A phenylalanine at the very end of the chain marks this binding site, a patch of loops and short helices where aromatic rings lie among acidic side chains. The target is an S-adenosylmethionine-dependent methyltransferase from Eubacteriales, and the binder is a helical minibinder of 74 residues. All structures and binding outcomes here are predicted, not measured.

Target sequence: MDISYSVKPIGRVRSDDGGFRLELDPAYRPAMAGLEGFGYLNILWWFSGCDDARSRENLVERSPYARGPERLGVFATRSPMRPNPLALSCAAVTRFDPKAGVIGLSYIDAEDGSPLLDLKPYTPSLDRVEDPPLPVWCAHWPRDVESSGDFPWEDEFNF

Starting binder: SRREIAKALVRSARPDFTPAARVGFAAPTFFFFRQGGKNESLYRSLKRQIRFFSPEGTENREELLRLLEELRDS

Predicted complex (target, then binder):
């Protein structure tokens, strides 16, 4: 499987003193039609800081979670050190300005200036799975974002 | 220890950060620790998040910034 695929950034993720937002390049702003009213987006962006050959060769993390196995493949993690440093974030929309190509967000875990690759609306019909089976080592993790803030992540992460 | 500093930083963010931001702050903090505190881009991102979420002039914001600097200075 030696086929390469190419993507072009459609904008940038901005994270500065004013908060968090997506800035779409002018050519892609027409694609914002109909997006107003969705409260959450699934955002694909690029971990530019992990695009080096060594980072992209990483396939396994050692004991990244408190109750997890000693060896855990990167696809069972959210590590940025992975074959394709593609990031996926689900973020709440706080502002929608299609004329400026701006979508304000309450938070996104991307560094300022990260390439924006794509975005799709979060819809419960596709993105919410009620009571999914999980490995035993993460079955105790919070069931939604709203309850995640009270969880002691400082004791869960070992990486 | 440097790991204990990273844990303290994540723990101390809890009262000021929103649920999503707290989770999103935790993982990069441990990644920053794992890299020996030498990733300038991550440092700036973590510092900016503290300034955005933690109220200016509070003891907790000062503590968060102090812990981040301690984690960096290794």
């Amino acid at each position: 499987m030696d086929i390469s695929y190419s993507v072009k950034p459609i904008g940038r993720v901005r994270s500065d003193d004013g908060g968090f937002r997506l800035e779409l390049d002018p050519a892609y702003r027409p694609a914002m039609a109909g997006l107003e009213g969705f409260g959450y987006l699934n955002i694909l962006w690029w971990f530019s800081g992990c695009d080096d050959a060594r980072s992209r060769e990483n396939l396994v993390e050692r004991s990244p979670y408190a109750r997890g196995p000693e060896r855990l493949g990167v696809f069972a993690t959210r590590s940025p050190m992975r074959p394709n440093p593609l990031a996926l974030s689900c973020a709440a929309v706080t502002r929608f300005d299609p004329k400026a190509g701006v979508i304000g967000l309450s938070y996104i875990d991307a560094e300022d200036g990260s390439p924006l690759l794509d975005l799709k609306p979060y819809t419960p019909s596709l993105d919410r799975v009620e009571d999914p089976p999980l490995p035993v080592w993460c079955a105790h993790w919070p069931r939604d974002v709203e309850s995640s803030g009270d969880f002691p992540w400082e004791d869960e992460f070992n990486f | 220890s440097r790991r204990e500093i990273a844990k303290a930083l994540v723990r101390s963010a809890r009262p000021d950060f929103t649920p999503a931001a707290r989770v999103g702050f935790a993982a990069p903090t441990f990644f920053f620790f794992r890299q020996g505190g030498k990733n300038e881009s991550l440092y700036r991102s973590l510092k900016r998040q503290i300034r955005f979420f933690s109220p200016e002039g509070t003891e907790n914001r000062e503590e968060l910034l102090r812990l981040l600097e301690e984690l960096r200075d290794s």

At the start, the binder's helix 1 offers Arg11 and Arg14 to target Glu154. Helix 2 runs from target Tyr107 past Phe157 and the terminal Phe159 to Pro80, while helix 3 meets target Phe20, Tyr107 and Glu111. Each round applies one or two swaps to the best design so far, and only improvements are carried forward.

Round 1 makes the swaps A27I and Q49L. The predicted outcome is a loss of affinity. In helix 2, Ala27 touches target Phe157 and Phe159, whereas the bulkier isoleucine meets only Phe157. In helix 3, Gln49 hydrogen-bonds to target Tyr107, which leucine cannot do, and the new side chain rests on target Phe20 instead. Either change could be responsible, and both are dropped.

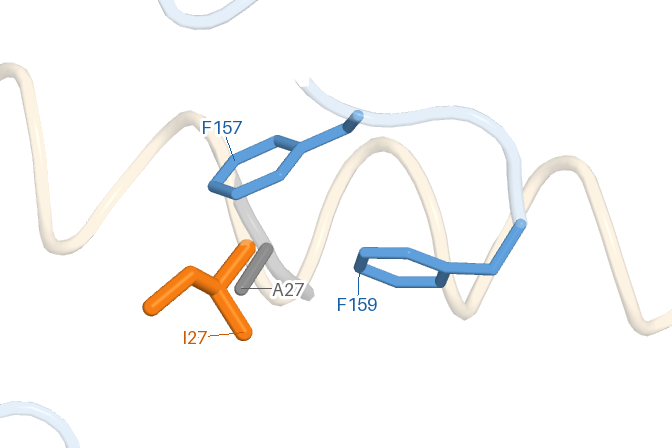
A27I is shown beside target Phe157 and Phe159, with the old side chain gray, the new one orange and the target's residues blue. Here and below, any dashes link polar atoms that lie close in one sampled model; the discussion ignores those that don't recur across predictions.

Round 2 tries R11E, and this variant should bind far less tightly than the best design so far. Binder Arg11 forms a salt bridge with target Glu154; with glutamate there, the binder can no longer be placed reliably. Turning an attractive charge pair into a repulsive one is the likely cause.

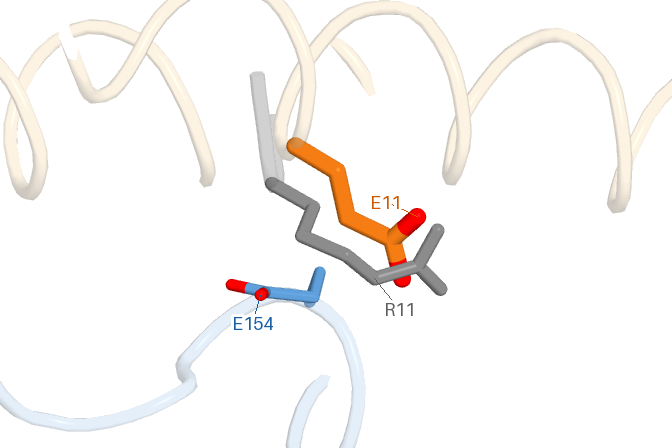
R11E is shown with target Glu154.

Round 3 pairs A26E with A27I, which in the predictions appears to compromise binding severely. Both helix 2 alanines lie against target Phe157, and Ala27 also reaches target Phe159. The variant has no dependable bound structure. A charge and a branched side chain may fit poorly against these rings, though their effects cannot be separated.

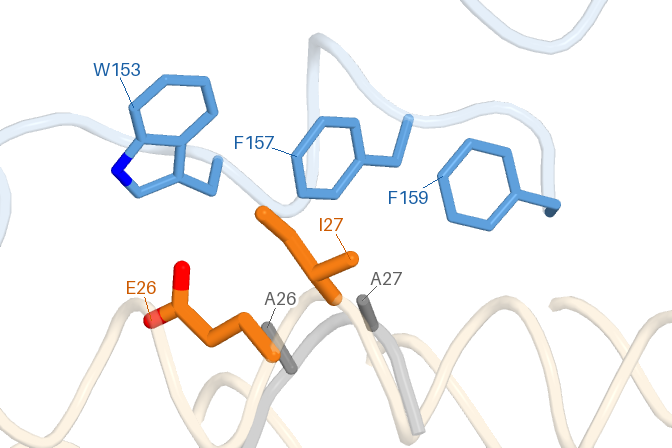
A26E and A27I are shown with target Trp153, Phe157 and Phe159.

Bearing A21V and F31W in round 4, the binder is predicted to bind more strongly. Val21 leans on target Tyr107 just as alanine does. Farther along helix 2, Phe31 touches target Pro80 and Met81, while tryptophan spreads across target Glu61, Thr77, Arg78, Ser79 and Pro80. The larger ring plausibly covers this loop better, but neither swap is tested alone. Both are carried forward.

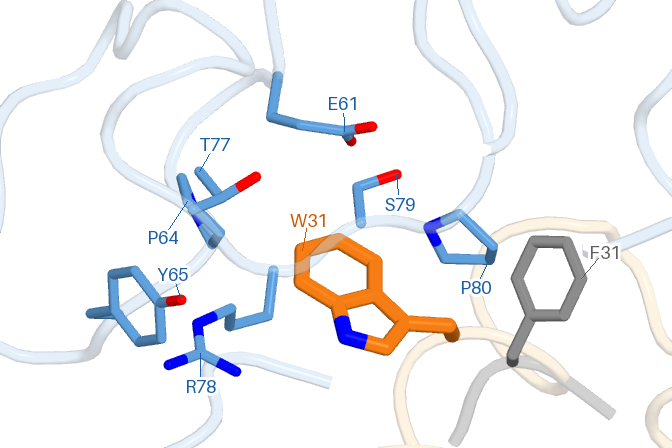
F31W is shown with target Glu61, Pro64, Tyr65 and Thr77 through Pro80.

Round 5 combines R34L and N39Y, a large step backward in computed binding. Binder Arg34 hydrogen-bonds to the target backbone at Arg62, Ser63 and Asn158, while leucine finds no lasting partner. In the binder's loop, Asn39 bonds to the backbone of target Gly49, while tyrosine lies against target Glu111. The whole binder shifts, suggesting that one or both polar anchors help hold it in register.

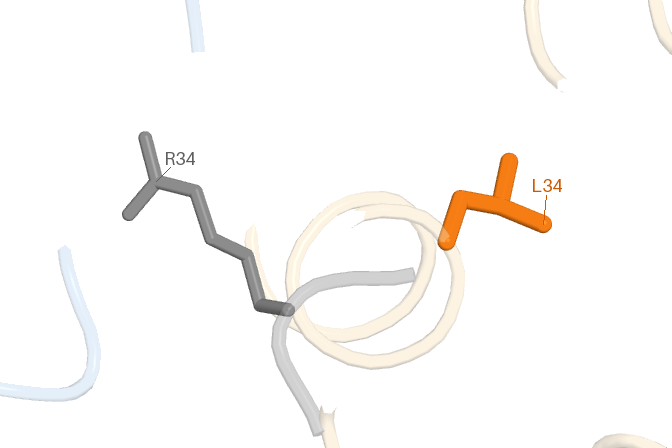
R34L is shown with the old binder laid onto the new pose.

Round 6 tests Q49L alone, and the prediction is a large loss of affinity. The leucine touches target Phe20 and Tyr107 but lacks glutamine's hydrogen bond to that tyrosine. Since nothing else is swapped, this suggests that nonpolar contact is a poor substitute for the amide's bond.

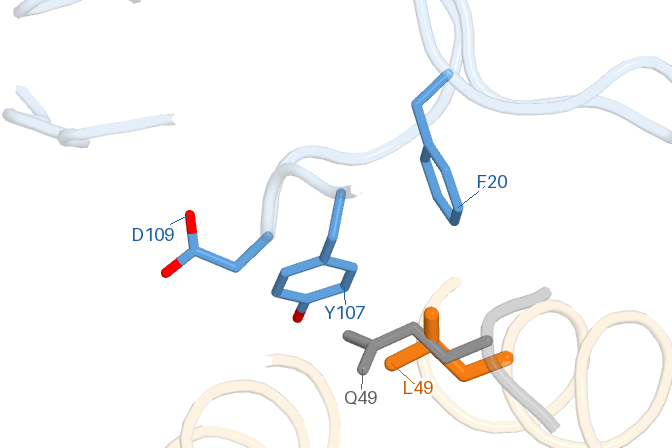
Q49L is shown with target Phe20, Tyr107 and Asp109.

The F33L variant of round 7 should bind about as well as the best design so far. Phe33, in helix 2, rests against target Phe159, which the shorter leucine only grazes. That ring contact seems to add little, and the swap is not kept.

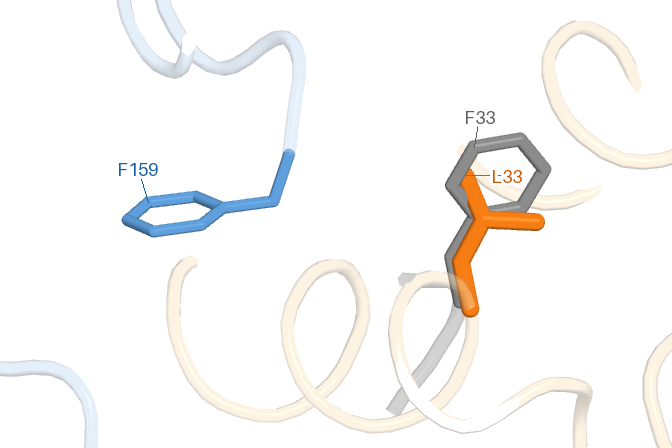
F33L is shown with target Phe159.

Round 8 brings P19Q and Q49K, which appear to weaken modelled binding sharply. Pro19, at the start of helix 2, shares a backbone hydrogen bond with target Gly149, and binder Gln49 bonds to target Tyr107. After the swaps, no trustworthy placement emerges. Losing the glutamine fits round 6, but removing a proline that may steady the helix's first turn could also matter.

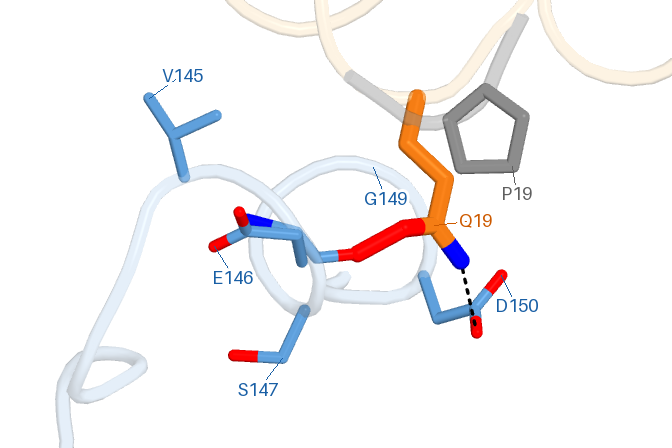
P19Q is shown with target Val145, Glu146, Ser147, Gly149 and Asp150.

With P28M in round 9, the binder is expected to hold the target more strongly. Pro28, in the middle of helix 2, has no consistent contact with the target, whereas methionine reaches target Asp109. Proline also interrupts backbone hydrogen bonding within a helix, so the gain may come from a more regular helix as well as added packing. The swap is kept, although backbone bonds to target Gly149 and Tyr107 disappear elsewhere.

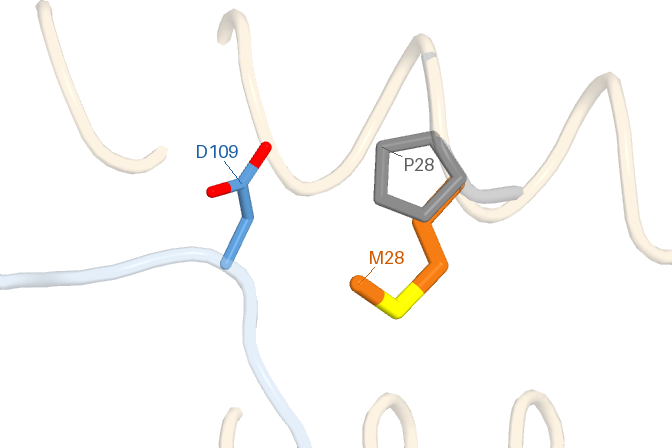
P28M is shown with target Asp109.

Round 10 introduces A20E and F33D, a step backward in predicted binding. Binder Ala20 only brushes target Tyr107 and Val145, while glutamate lies on Tyr107 and hydrogen-bonds to target Ser106. Binder Asp33 loses phenylalanine's contact with target Phe159. Leucine is tolerated at position 33, so the trouble may lie less in losing the ring than in bringing negative charges to an acidic surface.

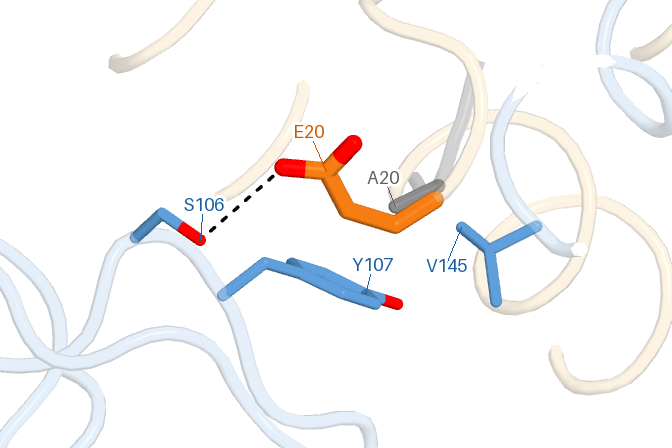
A20E is shown with target Ser106, Tyr107 and Val145.

Round 11 makes R11K and A27S, with essentially no change in predicted affinity. By now binder Arg11 only skims target Glu154, and lysine settles against it more closely. Binder Ser27 has less contact with target Phe157 than alanine does. These conservative swaps may each be harmless or may offset one another, and the pair is set aside.

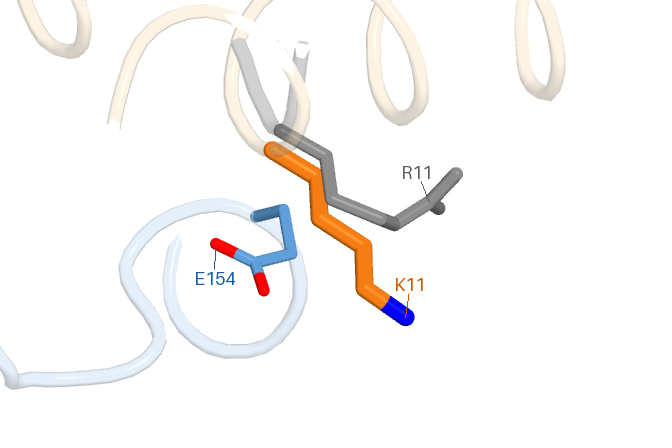
R11K is shown with target Glu154.

Round 12's variant, W31L with F52H, should bind much less tightly than the best design so far. Of the broad target patch under binder Trp31, leucine retains only Pro80. In helix 3, Phe52 covers target Gly19 and Phe20, and histidine keeps only Phe20. Both swaps shrink the nonpolar footprint, which probably explains the loss, though the share of each is unknown.

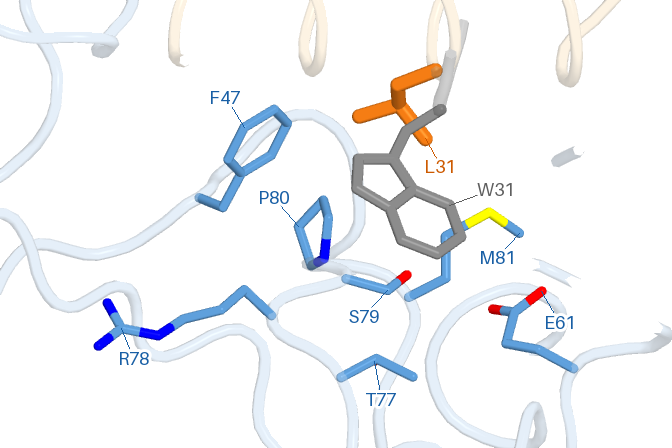
W31L is shown with target Phe47, Glu61 and Thr77 through Met81.

In round 13, N39D appears to compromise computed binding. The loop asparagine hydrogen-bonds to the backbone of target Gly49, while aspartate loses that bond and puts a negative charge near target Glu111. The two side chains are nearly the same size, which points to repulsion or the missing hydrogen-bond donor.

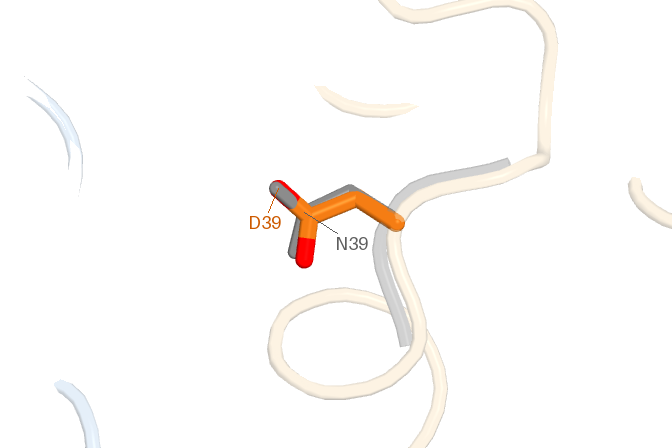
N39D is shown with the old binder laid onto the new pose.

Carrying A20L and S45T in round 14, the binder is predicted to bind with about the same strength. Leu20 firms up alanine's faint contact with target Val145. In helix 3, Thr45 stays at the fringe of target Ala110 and Glu111, as serine does, and also grazes target Asp109. Both positions look peripheral, and neither swap is retained.

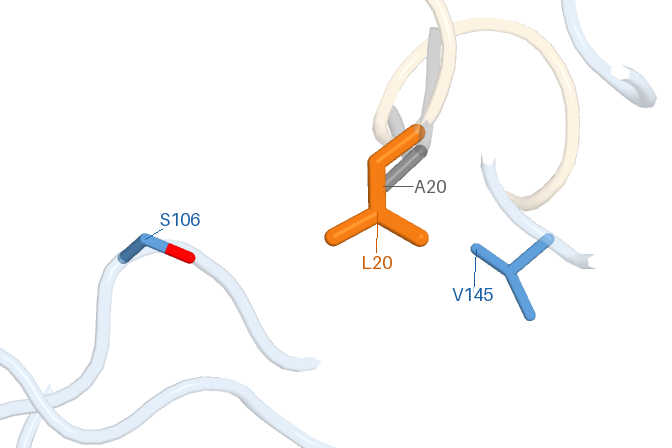
A20L is shown with target Ser106 and Val145.

Round 15 tries F25L, neither a gain nor a loss in modelled binding. Phenylalanine and leucine alike make only glancing contact with target Tyr107, so this helix 2 position seems not to need a ring. The best design so far is unchanged.

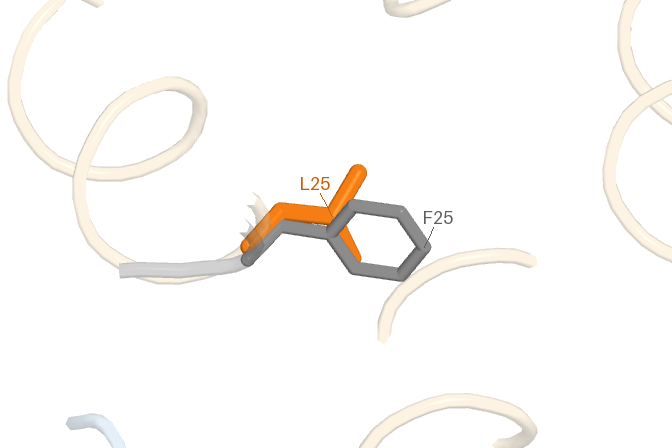
F25L is shown in close-up on the binder.

Round 16 joins K7N and Q35P. The predicted outcome is a steep loss of affinity. In helix 1, Lys7 lies against target Phe159, while asparagine bonds to the backbone of target Glu154 instead. Binder Gln35 touches target Met81, a contact that proline gives up. Proline may also distort helix 2 next to Arg34, which loses its bond to target Ser63, but K7N cannot be cleared of blame.

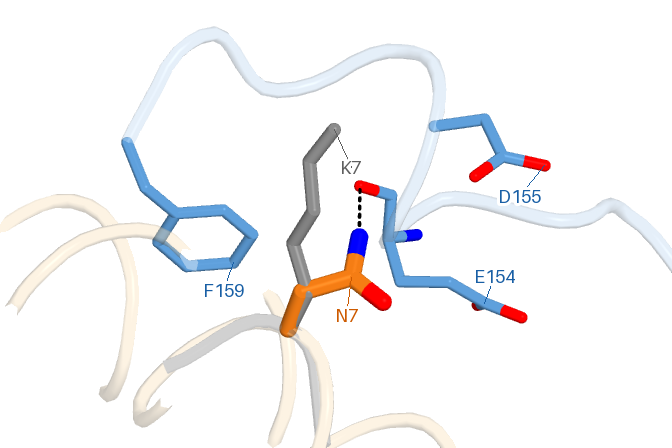
K7N is shown with target Glu154, Asp155 and Phe159.

The F53W variant of round 17 should bind about as tightly as the best design so far. Either ring at this helix 3 position sits against target Phe20 and Tyr107. There seems to be room for tryptophan, but it finds no new partner, and phenylalanine stays.

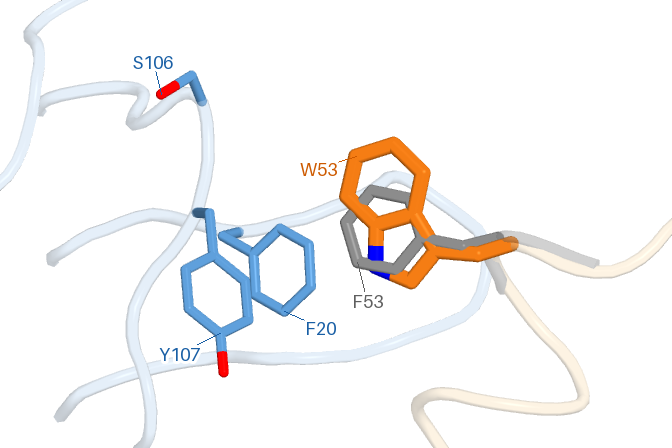
F53W is shown with target Phe20, Ser106 and Tyr107.

Round 18 applies K7R and F30I, which appear to reduce predicted binding. Binder Arg7 keeps lysine's contact with target Phe159, adding a bond to the backbone of target Glu154 and a salt bridge with Asp155. Binder Phe30 nestles among target Pro64, Phe157, Asn158 and Phe159, and isoleucine keeps all but Asn158. Losing the ring may outweigh the new polar contacts, though the contacts alone do not settle this.

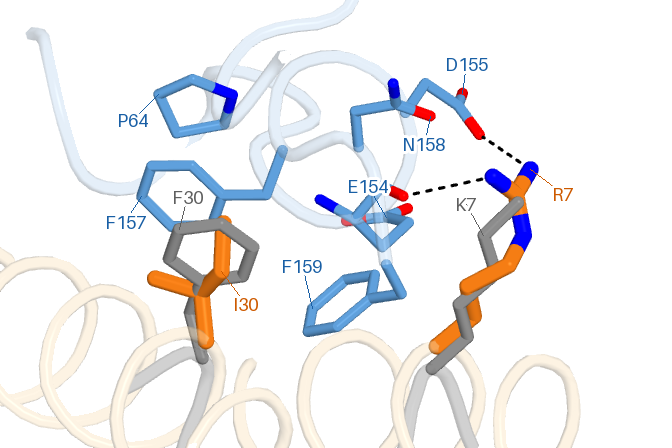
F30I and K7R are shown with target Pro64, Glu154, Asp155 and Phe157 through Phe159.

With R11K and R22Q in round 19, the binder is predicted to bind more strongly. Lys11 again sits closer to target Glu154 than arginine does. Binder Gln22 still touches target Gly149, but gives up arginine's hydrogen bond to it and the salt bridge with target Asp150. Elsewhere, binder Val23 meets target Trp153 and binder Phe52 reaches target Gly18. The local contacts do not explain the gain, which may reflect a small resettling. Round 11 hints that R22Q matters, but neither swap is isolated. Both are kept.

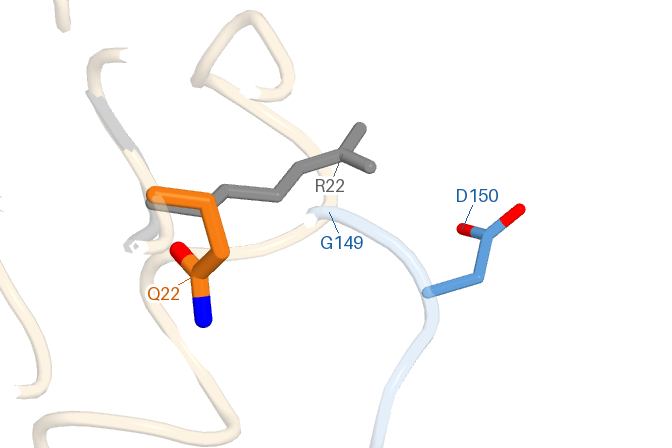
R22Q is shown with target Gly149 and Asp150.

The best design overall comes from round 19 and carries R11K, A21V, R22Q, P28M and F31W. It is predicted to bind far better than the starting binder, and its interface is modelled with confidence.

Final binder: SRREIAKALVKSARPDFTPAVQVGFAAMTFWFFRQGGKNESLYRSLKRQIRFFSPEGTENREELLRLLEELRDS

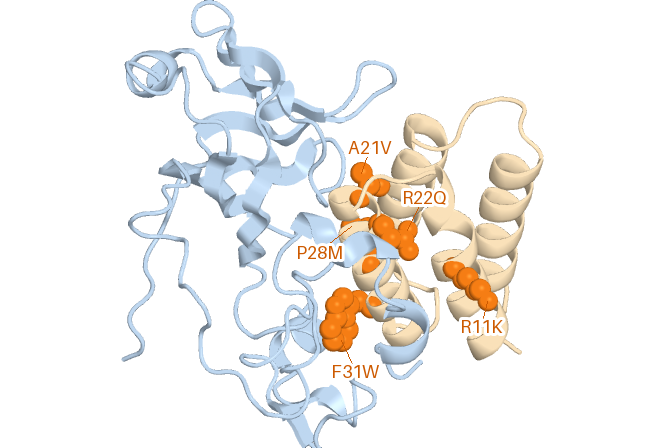
The final complex is shown with the target pale blue, the binder pale orange and the side chains that differ from the start as orange spheres.

Against this target, the predictions favor a nonpolar helix 2 flanked by polar anchors. On the binder, that means tryptophan at 31 over the target's Thr77 to Pro80 loop, phenylalanine at 30 beside target Phe157 and Phe159, and methionine rather than proline at 28. Small residues at 26 and 27 seem to suit the nearby target rings, while aromatics at 52 and 53 cover target Phe20. The best-supported anchors are binder Gln49, bonded to target Tyr107, and binder Asn39, bonded to target Gly49, probably joined by binder Arg34 along the target backbone. Position 11 favors a positive side chain facing target Glu154, yet neutral glutamine serves at 22. Binder positions 20, 25, 33, 45 and 53 tolerate modest changes.

The predictions disfavor acidic residues near the target's carboxylates, most clearly at binder positions 11 and 39, and leucine in place of the amide at 49. With less certainty, because the swaps come in pairs, they also argue against smaller side chains at 30, 31 and 52, extra bulk at 26 and 27, and proline at 35.